Student: The target is the thioesterase domain-containing protein from Mageeibacillus indolicus, and the binder is an 81-residue minibinder.
Target sequence: MEEKYKEYAHQFVTKNHFCRFMNPEVLMVCKHYVKARLPLRPDLENGLGMFHGGIIYAFGDSMVGMAALSEGELGLTLSGNISYFSNTKEGGLNAEVICLHDGRSTSVYRVEFRDDGGKLLAEGRYTMKMLNRERAANSSLLR
Starting binder, our first parent sequence: SKLSEEDRAMLLKILGEIEQQTGDLSPEEREAVLAAARELKGKIEKGEDRRATSSVEEAEKKPFSENAQTLVRRIKYLAEQ

Folding the sequences together gives this model.
């Protein structure tokens, strides 16, 4: 079971072209929760040498997908928003994904983004459309 | 489920971080979050395979602030690891 989530996280990062580009280190994954770290590098920077705001958002969106689909679910991001409070020019970006609501057709996640020292840099909210709850027996066919 | 030594250390670290994030909570909220975190830490340290906690269930029923509820949910989900 623990190994199932480690293999799932590895496949999620390596098979998804955009997630592979970001290449986050997944520290923990289970149903409804992800902790991951994204090291800063030039390809992810804005014009001031900090994380690009779009990268922070996309990292959160990807990690929400990892949490929301971890048991073989299908889903799409319906909407998201993010508030930026601070940033960093060094180290990495640490995301914690926490499920706030897991409904039949929609799920809502909070993501907290922190630097390596624990300072809150941003907070996001993402709503996922869940596609296969009524038809769980066919979840593997829907992928 | 069986935890590796690395996973156990990470869970305990995350629970410690949660305990450091209770300063802005009301006294009742803080007590509930700390009780839940301590209960889960105990189960992890004893090597229990089933780590659901009654403290989390009790806290989920309270009309707590969003920040407190987020911390409670974090503990709940870590217990499912």
């Amino acid at each position: 079971m623990e190994e199932k989530y480690k293999e799932y996280a590895h496949q999620f990062v390596t098979k998804n072209h955009f997630c592979r580009f970001m290449n986050p280190e997944v520290l923990m994954v289970c149903k409804h929760y992800v902790k991951a770290r994204l090291p800063l590098r030039p390809d992810l920077e804005n014009g001031l040498g900090m994380f690009h705001g779009g990268i922070i958002y996309a990292f959160g969106d990807s990690m929400v997908g990892m949490a929301a689909l971890s048991e073989g679910e299908l889903g799409l991001t319906l909407s998201g928003n993010i508030s930026y409070f601070s940033n960093t020019k060094e180290g990495g970006l640490n995301a914690e994904v926490i499920c706030l609501h897991d409904g039949r057709s929609t799920s809502v996640y909070r993501v907290e983004f922190r630097d390596d020292g624990g300072k809150l840099l941003a907070e996001g909210r993402y709503t996922m459309k869940m596609l296969n709850r009524e038809r769980a027996a066919n979840s593997s066919l829907l992928r | 489920s069986k935890l590796s030594e690395e996973d156990r250390a990470m869970l305990l670290k995350i629970l410690g971080e949660i305990e450091q994030q209770t300063g802005d909570l009301s006294p009742e909220e803080r007590e509930a979050v700390l009780a839940a975190a301590r209960e889960l830490k105990g189960k992890i340290e004893k090597g229990e395979d089933r780590r659901a906690t009654s403290s989390v269930e009790e806290a989920e029923k309270k009309p707590f602030s969003e920040n407190a509820q987020t911390l409670v949910r974090r503990i709940k989900y870590l217990a499912e690891q």

Tutor: Treat every structure and every effect on binding we discuss as a plausible model prediction that no experiment has checked.

Student: The first round is p.Glu66Arg, in the binder's fourth helix. In the parent sequence, Glu66 forms a salt bridge with the target's Arg125. Is this replacement something I'd regret ordering, binding-wise?

Tutor: Probably; predicted binding gets worse, so the parent sequence stays. The model finds no placement of Arg66 that it trusts. The likely reason is charge: an arginine here would face the target's Arg125, positive against positive, where there was an attraction.

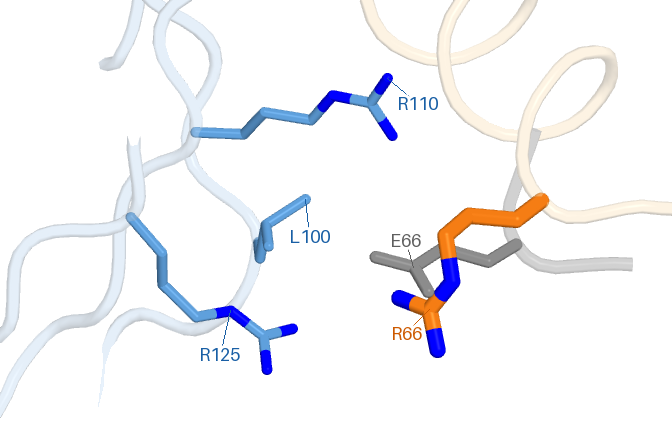
Close-up of p.Glu66Arg near the target's Leu100, Arg110 and Arg125, with the old side chain in gray, the new one in orange and the target's residues in blue. The close-ups each come from a single predicted structure, whose polar contacts are dashed; the text follows the consensus of the predictions, so the two can differ.

Student: Next come three replacements together: p.Glu17Leu, p.Glu66Ser and p.Leu78Trp. Glu17, in the first helix, pairs with the target's Lys35 but has Glu96 nearby. Glu66 pairs with Arg125, and Leu78, late in the fourth helix, rests against Tyr33. Explain how the set changes binding to the target.

Tutor: It is predicted to erode binding badly, and the parent sequence is kept. No reliable pose emerges, so there are no new contacts to read. Two of the three remove a negative charge that faced a positive target residue, which may contribute, but the round can't separate them from the tryptophan.

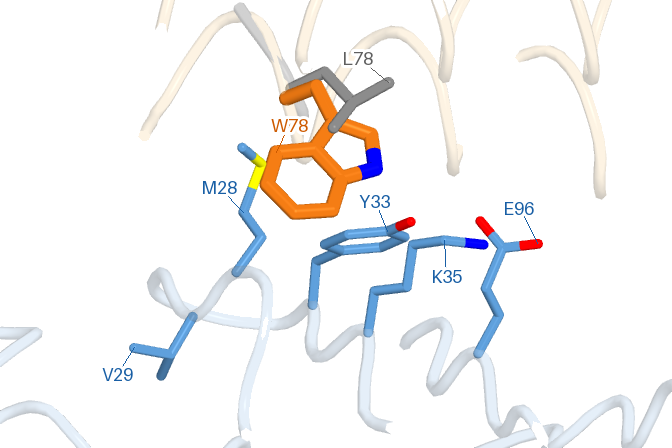
Close-up of p.Leu78Trp, laid onto the earlier design's pose, near the target's Met28, Val29, Tyr33, Lys35 and Glu96.

Student: Now p.Thr70Val, in the middle of the fourth helix. Thr70 sits against the target's Ile98. Would you keep the variant or drop it?

Tutor: Keep it; binding is predicted to improve, and Val70 joins the parent sequence. Val70 still touches Ile98 and now reaches Arg110 too, although the binder's Arg74 loses its contact with Tyr33 and Glu96. Probably a fully nonpolar side chain suits Ile98 better than one carrying a hydroxyl.

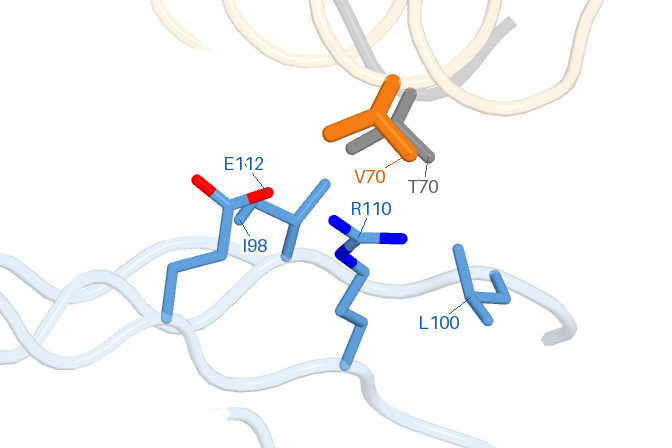
Close-up of p.Thr70Val near the target's Ile98, Leu100, Arg110 and Glu112.

Student: With Val70 in place, the next round is p.Glu80Gln, near the end of the fourth helix. Glu80 has no lasting contact with the target. What happens to binding when the binder carries this replacement?

Tutor: Binding probably stays about level, so the parent sequence is unchanged. Gln80 has no steady target contact either. A few contacts appear elsewhere, such as the binder's Gln21 against the target's Arg114, without a predicted gain. With neither side chain engaged, there was presumably little to win or lose.

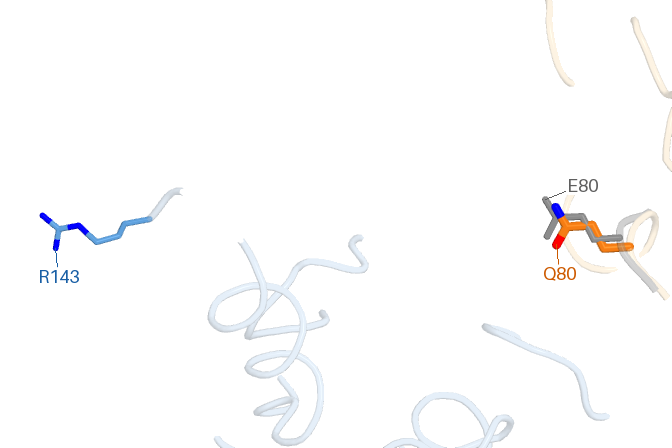
Close-up of p.Glu80Gln near the target's Arg143.

Student: Then p.Arg74Lys, in the fourth helix. Arg74 makes salt bridges with the target's Glu96 and Glu112 and lies against Ile98, with Arg114 uncomfortably close. Is it something I'd regret ordering, binding-wise?

Tutor: No; it is predicted to improve binding by a large margin, and Lys74 enters the parent sequence. Lys74 keeps both salt bridges and the Ile98 contact, and also lies along Glu96. It may be that the slimmer lysine keeps the needed charge while fitting more easily, but contacts this similar don't really explain so large a gain.

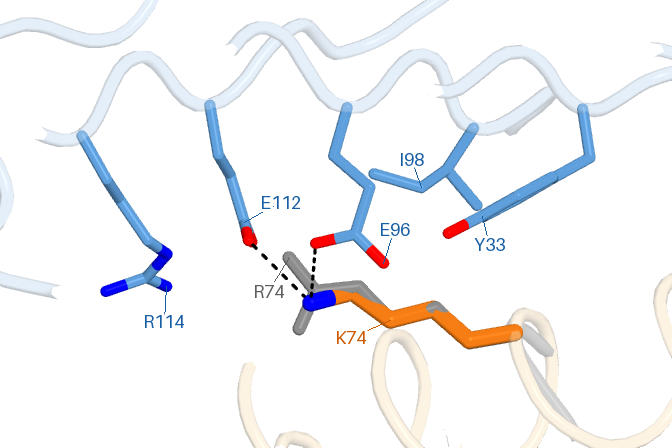
Close-up of p.Arg74Lys near the target's Tyr33, Glu96, Ile98, Glu112 and Arg114.

Student: Another set of three: p.Ile14Met, p.Lys74Ser and p.Gln81Ile. Ile14, in the first helix, covers the target's Met28 and Lys35. Lys74 has the two salt bridges you just described, and Gln81, the binder's last residue, lies on Met28 and Cys30. Explain how they change binding.

Tutor: Together they are expected to weaken it severely, and the parent sequence stands. The model can't place the variant with any certainty. Serine carries no charge to answer Glu96 and Glu112, a likely part of the trouble, though the other two replacements may share the blame.

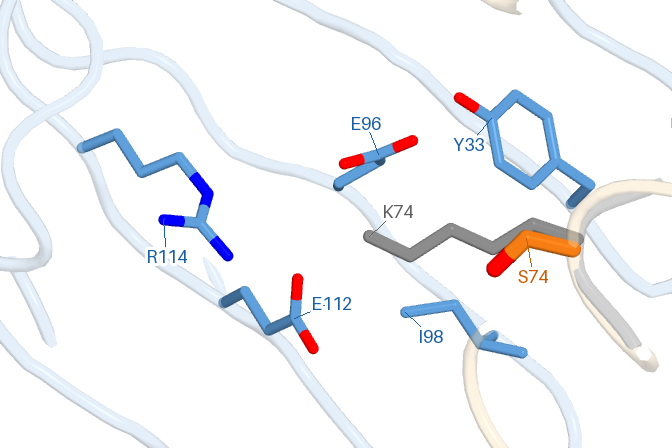
Close-up of p.Lys74Ser, laid onto the earlier design's pose, near the target's Tyr33, Glu96, Ile98, Glu112 and Arg114.

Student: Here position 74 changes alone: p.Lys74Asn, with the same two salt bridges and Ile98 contact at stake. Would you keep the variant or drop it?

Tutor: Drop it; predicted binding suffers heavily, and Lys74 remains in the parent sequence. Again the model offers no pose worth reading. Asparagine is polar but uncharged, so it can't replace lysine's salt bridges. As nothing else changed, the loss belongs to this position.

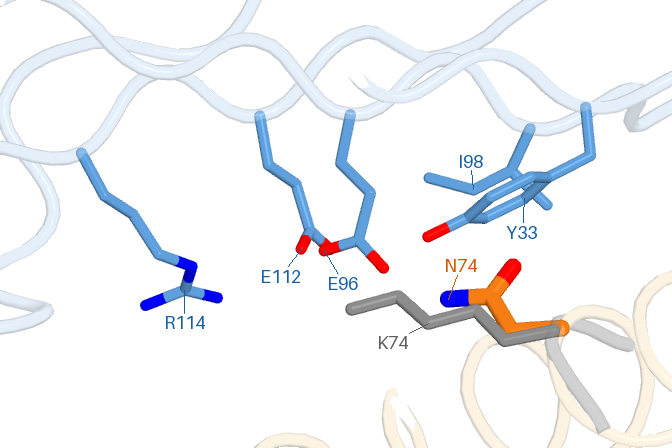
Close-up of p.Lys74Asn, laid onto the earlier design's pose, near the target's Tyr33, Glu96, Ile98, Glu112 and Arg114.

Student: Back to position 70 with p.Val70Ser. In the present parent sequence, Val70 lies against the target's Arg110. What happens to binding of the target when the binder carries it?

Tutor: Binding probably deteriorates, so Val70 is retained. Ser70 gains a hydrogen bond to the target's Glu112, and the binder's Arg73 moves onto Ile98. Apparently the new bond doesn't repay the loss of valine's nonpolar surface.

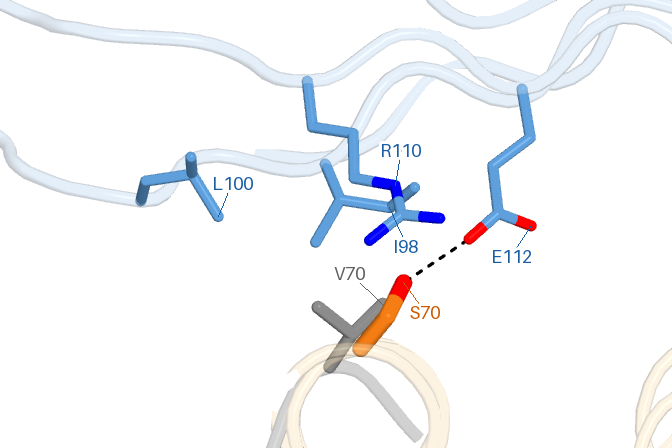
Close-up of p.Val70Ser near the target's Ile98, Leu100, Arg110 and Glu112.

Student: Next is p.Gln21Tyr, toward the end of the first helix. Gln21 rests on the target's Arg114. Is that one I'd regret ordering, binding-wise?

Tutor: Probably; binding is predicted to get much worse, and the parent sequence keeps Gln21. Tyr21 still lies on Arg114, but the binder's Tyr77 loses its contact with the target's Tyr33, and Glu17 again sits near Glu96. The larger ring may disturb its surroundings, but these shifts don't fully account for so big a drop.

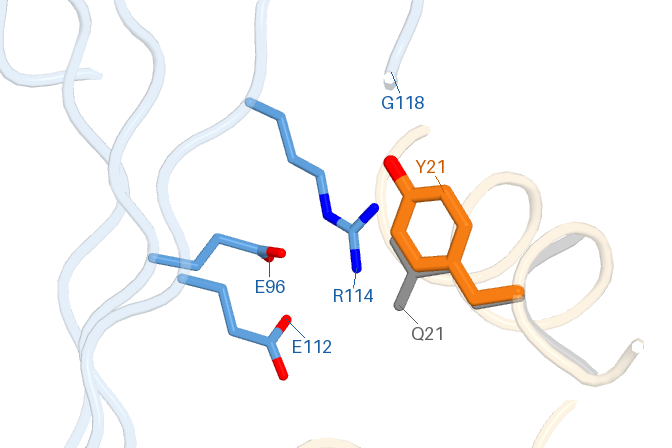
Close-up of p.Gln21Tyr near the target's Glu96, Glu112, Arg114 and Gly118.

Student: This round combines p.Asp7His, p.Arg73Ile and p.Lys74Met. Asp7, in the first helix, forms a salt bridge with the target's Lys6 and a hydrogen bond to the backbone of Met1. Arg73 bonds to the backbone of Cys99 and Leu100, and Lys74 pairs with Glu96 and Glu112. Explain how the set changes binding.

Tutor: It is predicted to cut binding sharply, so none of the three is carried forward. The variant has no dependable pose. Methionine can't supply lysine's charge, which fits the loss seen with asparagine alone, but the shares of His7 and Ile73 stay unknown.

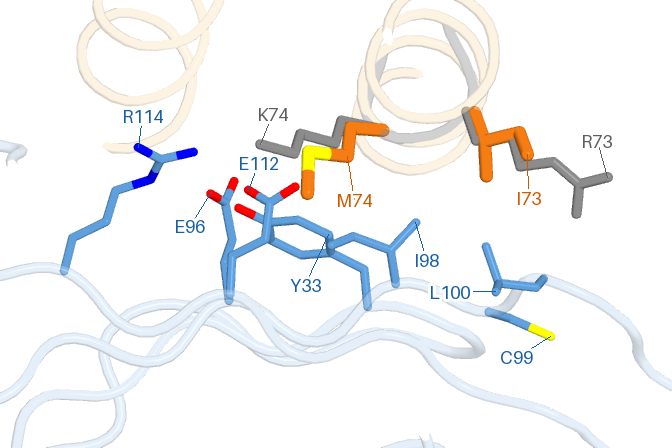
Close-up of p.Lys74Met and p.Arg73Ile, laid onto the earlier design's pose, near the target's Tyr33, Glu96, Ile98, Cys99, Leu100, Glu112 and Arg114.

Student: Now p.Ile14Tyr, p.Glu66Gln and p.Arg73Phe together. Ile14 covers the target's Met28 and Lys35, Glu66 pairs with Arg125, and Arg73 holds the backbone of Cys99 and Leu100. Would you keep this variant or drop it?

Tutor: Drop it; binding is predicted to suffer greatly, and the parent sequence is untouched. Tyr14 makes the same contacts as Ile14, but Gln66 only grazes Leu100 and Arg125, and Phe73 keeps Leu100 without the hydrogen bonds. Asp7 also loses its salt bridge with Lys6. Lost charge pairing and polar bonds are the likely cause, taken together.

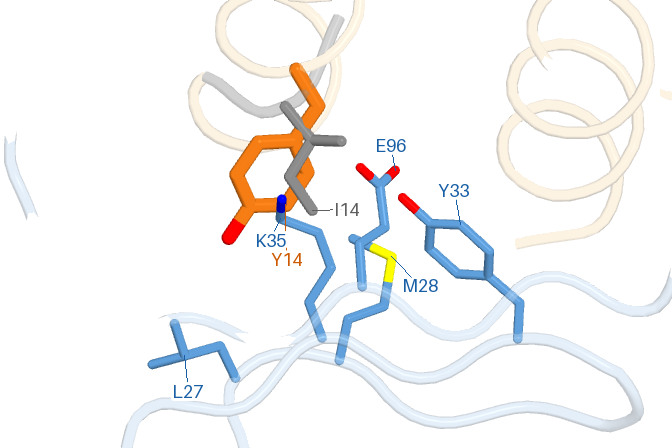
Close-up of p.Ile14Tyr near the target's Leu27, Met28, Tyr33, Lys35 and Glu96.

Student: Three more in the fourth helix: p.Glu66Tyr, p.Lys74Asn and p.Leu78Gln. Their old contacts are the salt bridge to the target's Arg125, the pair to Glu96 and Glu112, and the packing on Tyr33. What happens to binding when the binder carries them all?

Tutor: Binding probably deteriorates a great deal, and the parent sequence stays. No trustworthy arrangement comes out. Asn74 was predicted to be very damaging by itself, so its missing charge likely matters here too; what Tyr66 and Gln78 add can't be told.

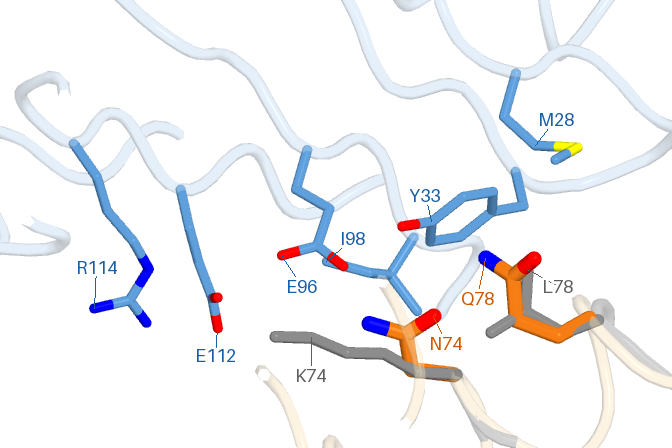
Close-up of p.Lys74Asn and p.Leu78Gln, laid onto the earlier design's pose, near the target's Met28, Tyr33, Glu96, Ile98, Glu112 and Arg114.

Student: The next set is p.Thr53Asn, p.Arg73Leu and p.Glu80Gln. Thr53, in a loop, and Glu80 have no steady target contact, while Arg73 bonds to the backbone of Cys99 and Leu100 and lies on Leu100. Is this set something I'd regret ordering, binding-wise?

Tutor: No; it is predicted to improve binding, and all three enter the parent sequence. Leu73 gives up the hydrogen bonds and settles on the target's Ile98. Gln80 now bonds to the backbone of Lys31, while Asn53 still touches nothing steadily. A nonpolar residue beside Ile98 is a plausible help, but the gain belongs to the set.

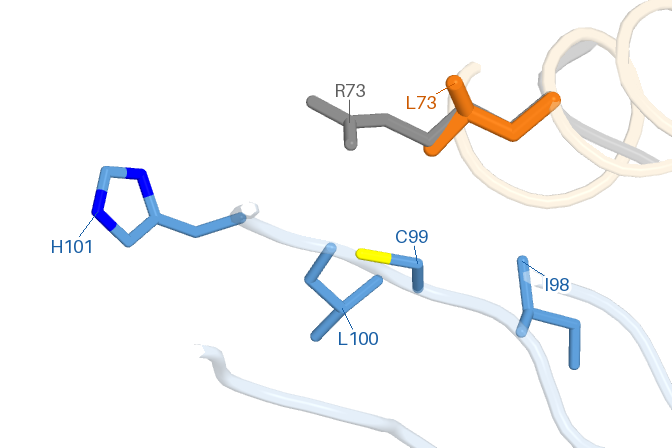
Close-up of p.Arg73Leu near the target's Ile98, Cys99, Leu100 and His101.

Student: From that parent sequence, p.Leu73Ile is tried alone. Leu73 lies on the target's Ile98. Explain how it changes binding to the target.

Tutor: It is predicted to weaken it, so Leu73 stays. Ile73 still touches Ile98, but the neighboring Val70 no longer does. Both residues are nonpolar and equal in size, so the difference is probably one of shape.

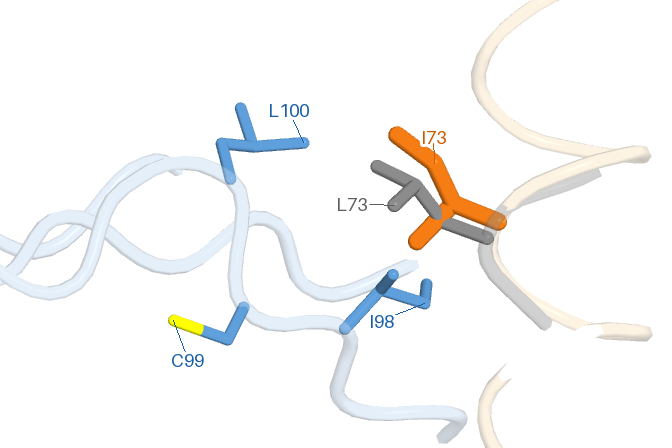
Close-up of p.Leu73Ile near the target's Ile98, Cys99 and Leu100.

Student: Now p.Asp7Leu, p.Glu17Trp and p.Gln81Ile. Asp7 pairs with the target's Lys6 and bonds to Met1's backbone, Glu17 pairs with Lys35, and Gln81 bonds to Met1's backbone while lying on Met28. Would you keep the variant or drop it?

Tutor: Drop it; the predicted loss is large, and the parent sequence holds. There is no shortage of contact: Leu7 covers Met1, Glu2 and Met28, Trp17 lies on Lys35, and Ile81 on Met28 and Cys30. But both salt bridges and the polar bonds are gone, and greasy contact apparently doesn't make up for them.

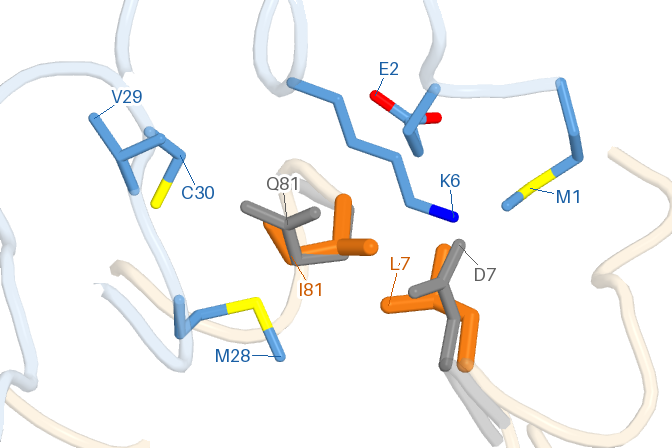
Close-up of p.Gln81Ile and p.Asp7Leu near the target's Met1, Glu2, Lys6, Met28, Val29 and Cys30.

Student: Staying in the first helix: p.Asp7Glu, p.Leu11His and p.Ile14Pro. Asp7 has its Lys6 and Met1 contacts, Leu11 lies on the target's Met28, and Ile14 on Met28 and Lys35. What happens to binding when the binder carries these?

Tutor: Binding probably falls steeply, and the parent sequence remains. All three new residues lack steady target contact, Met10 comes off Leu27 and Met28, and Glu17 loses its salt bridge with Lys35. Proline is a poor fit inside a helix, so it may well have disturbed this one, though the round doesn't isolate it.

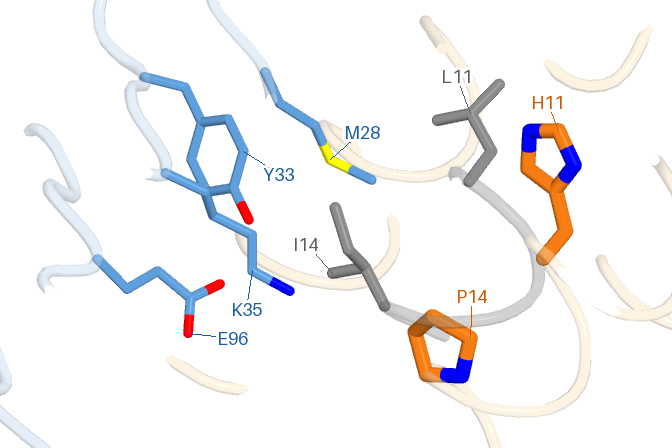
Close-up of p.Ile14Pro and p.Leu11His near the target's Met28, Tyr33, Lys35 and Glu96.

Student: Next, p.Lys74Asp, p.Tyr77Phe and p.Gln81Arg. Lys74 pairs with the target's Glu96 and Glu112. Tyr77 touches His32, Tyr33, Ile98 and Cys99, with a hydrogen bond to Cys99's backbone, and Gln81 bonds to Met1's backbone. Is the set something I'd regret ordering, binding-wise?

Tutor: Probably; binding is predicted to become far worse, so the parent sequence is kept. The model settles on no pose it can vouch for. Aspartate would set a negative charge against two target glutamates, a likely source of repulsion. Phenylalanine also lacks the hydroxyl of tyrosine, but its own effect is hidden.

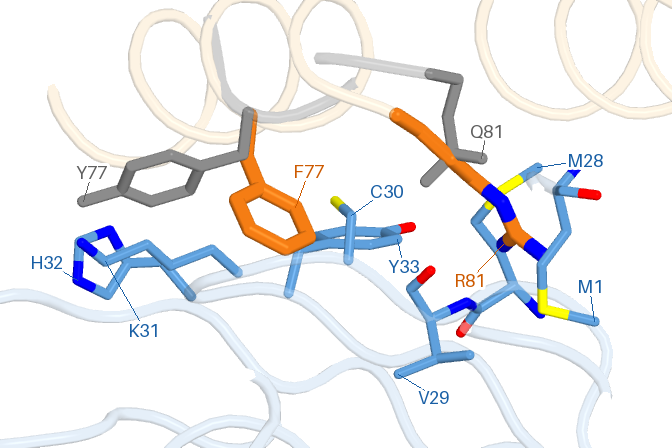
Close-up of p.Gln81Arg and p.Tyr77Phe, laid onto the earlier design's pose, near the target's Met1, Met28, Val29, Cys30, Lys31, His32 and Tyr33.

Student: And p.Ile14Leu, p.Glu66Ile and p.Leu78Phe? Ile14 covers the target's Met28 and Lys35, Leu78 lies on Tyr33, and Glu66 now pairs with both Arg110 and Arg125, with Glu123 close by. Explain how they change binding.

Tutor: They are predicted to reduce it, and the parent sequence stands. Leu14 keeps the old contacts and Phe78 adds Met28, but Ile66 hardly meets Arg110, and Asp7 loses its salt bridge with Lys6. The missing negative charge at 66 is a likely contributor, not a proven one.

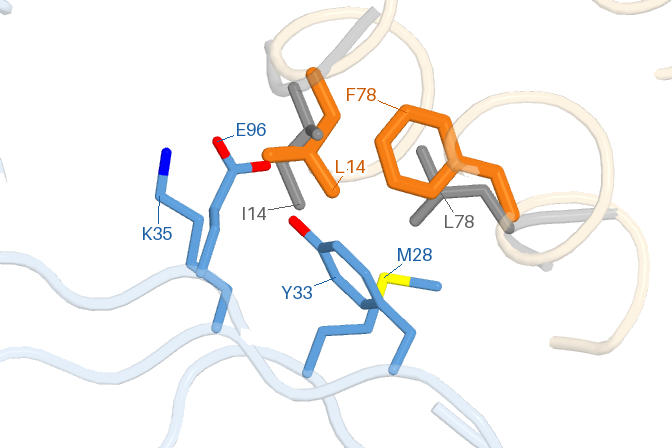
Close-up of p.Ile14Leu and p.Leu78Phe near the target's Met28, Tyr33, Lys35 and Glu96.

Student: So which sequence is the overall best?

Tutor: The one holding Asn53, Val70, Leu73, Lys74 and Gln80, predicted to bind far better than the starting design.
Final binder: SKLSEEDRAMLLKILGEIEQQTGDLSPEEREAVLAAARELKGKIEKGEDRRANSSVEEAEKKPFSENAQVLVLKIKYLAQQ

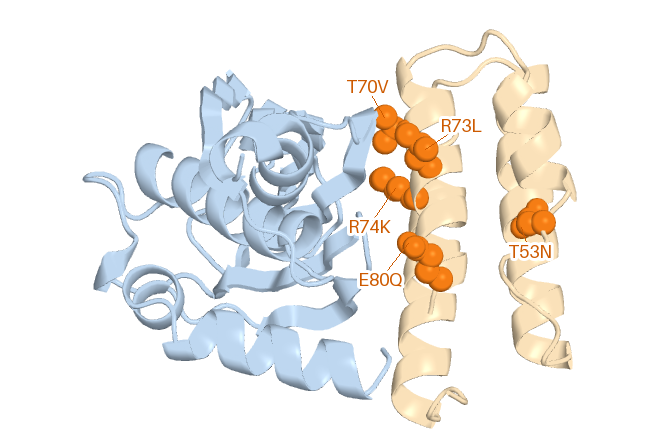
The whole final complex, with the target in pale blue, the binder in pale orange, and the side chains that differ from the start as orange spheres.

Student: What does this target want from a binder?

Tutor: The predictions favor a fourth helix that alternates charge with compact nonpolar residues. Position 74 is the clearest: lysine beats arginine, asparagine alone is very harmful, and serine, methionine and aspartate appear only in losing sets. It needs a positive charge facing Glu96 and Glu112. Position 66 favors a negative charge toward Arg110 and Arg125; arginine alone hurts, and every other substitute lost in company.

Beside Ile98, position 70 prefers valine to threonine or serine. Position 73 prefers leucine to isoleucine, though leucine's advantage over arginine comes from a shared round. Tyr77, Leu78 and Gln81 are best left alone, with the caution that their substitutes were tested only in sets. Gln80 made no difference alone, and Asn53 has no contact to explain any benefit.

On the first helix, the predictions favor acids at 7 and 17, facing Lys6 and Lys35, and nonpolar Leu11 and Ile14 over Met28. That evidence also comes from combined replacements. At 21, keep glutamine and avoid tyrosine, which is costly alone. Above all, avoid trading a salt bridge for greasy surface, placing like charges together, or putting proline within a helix.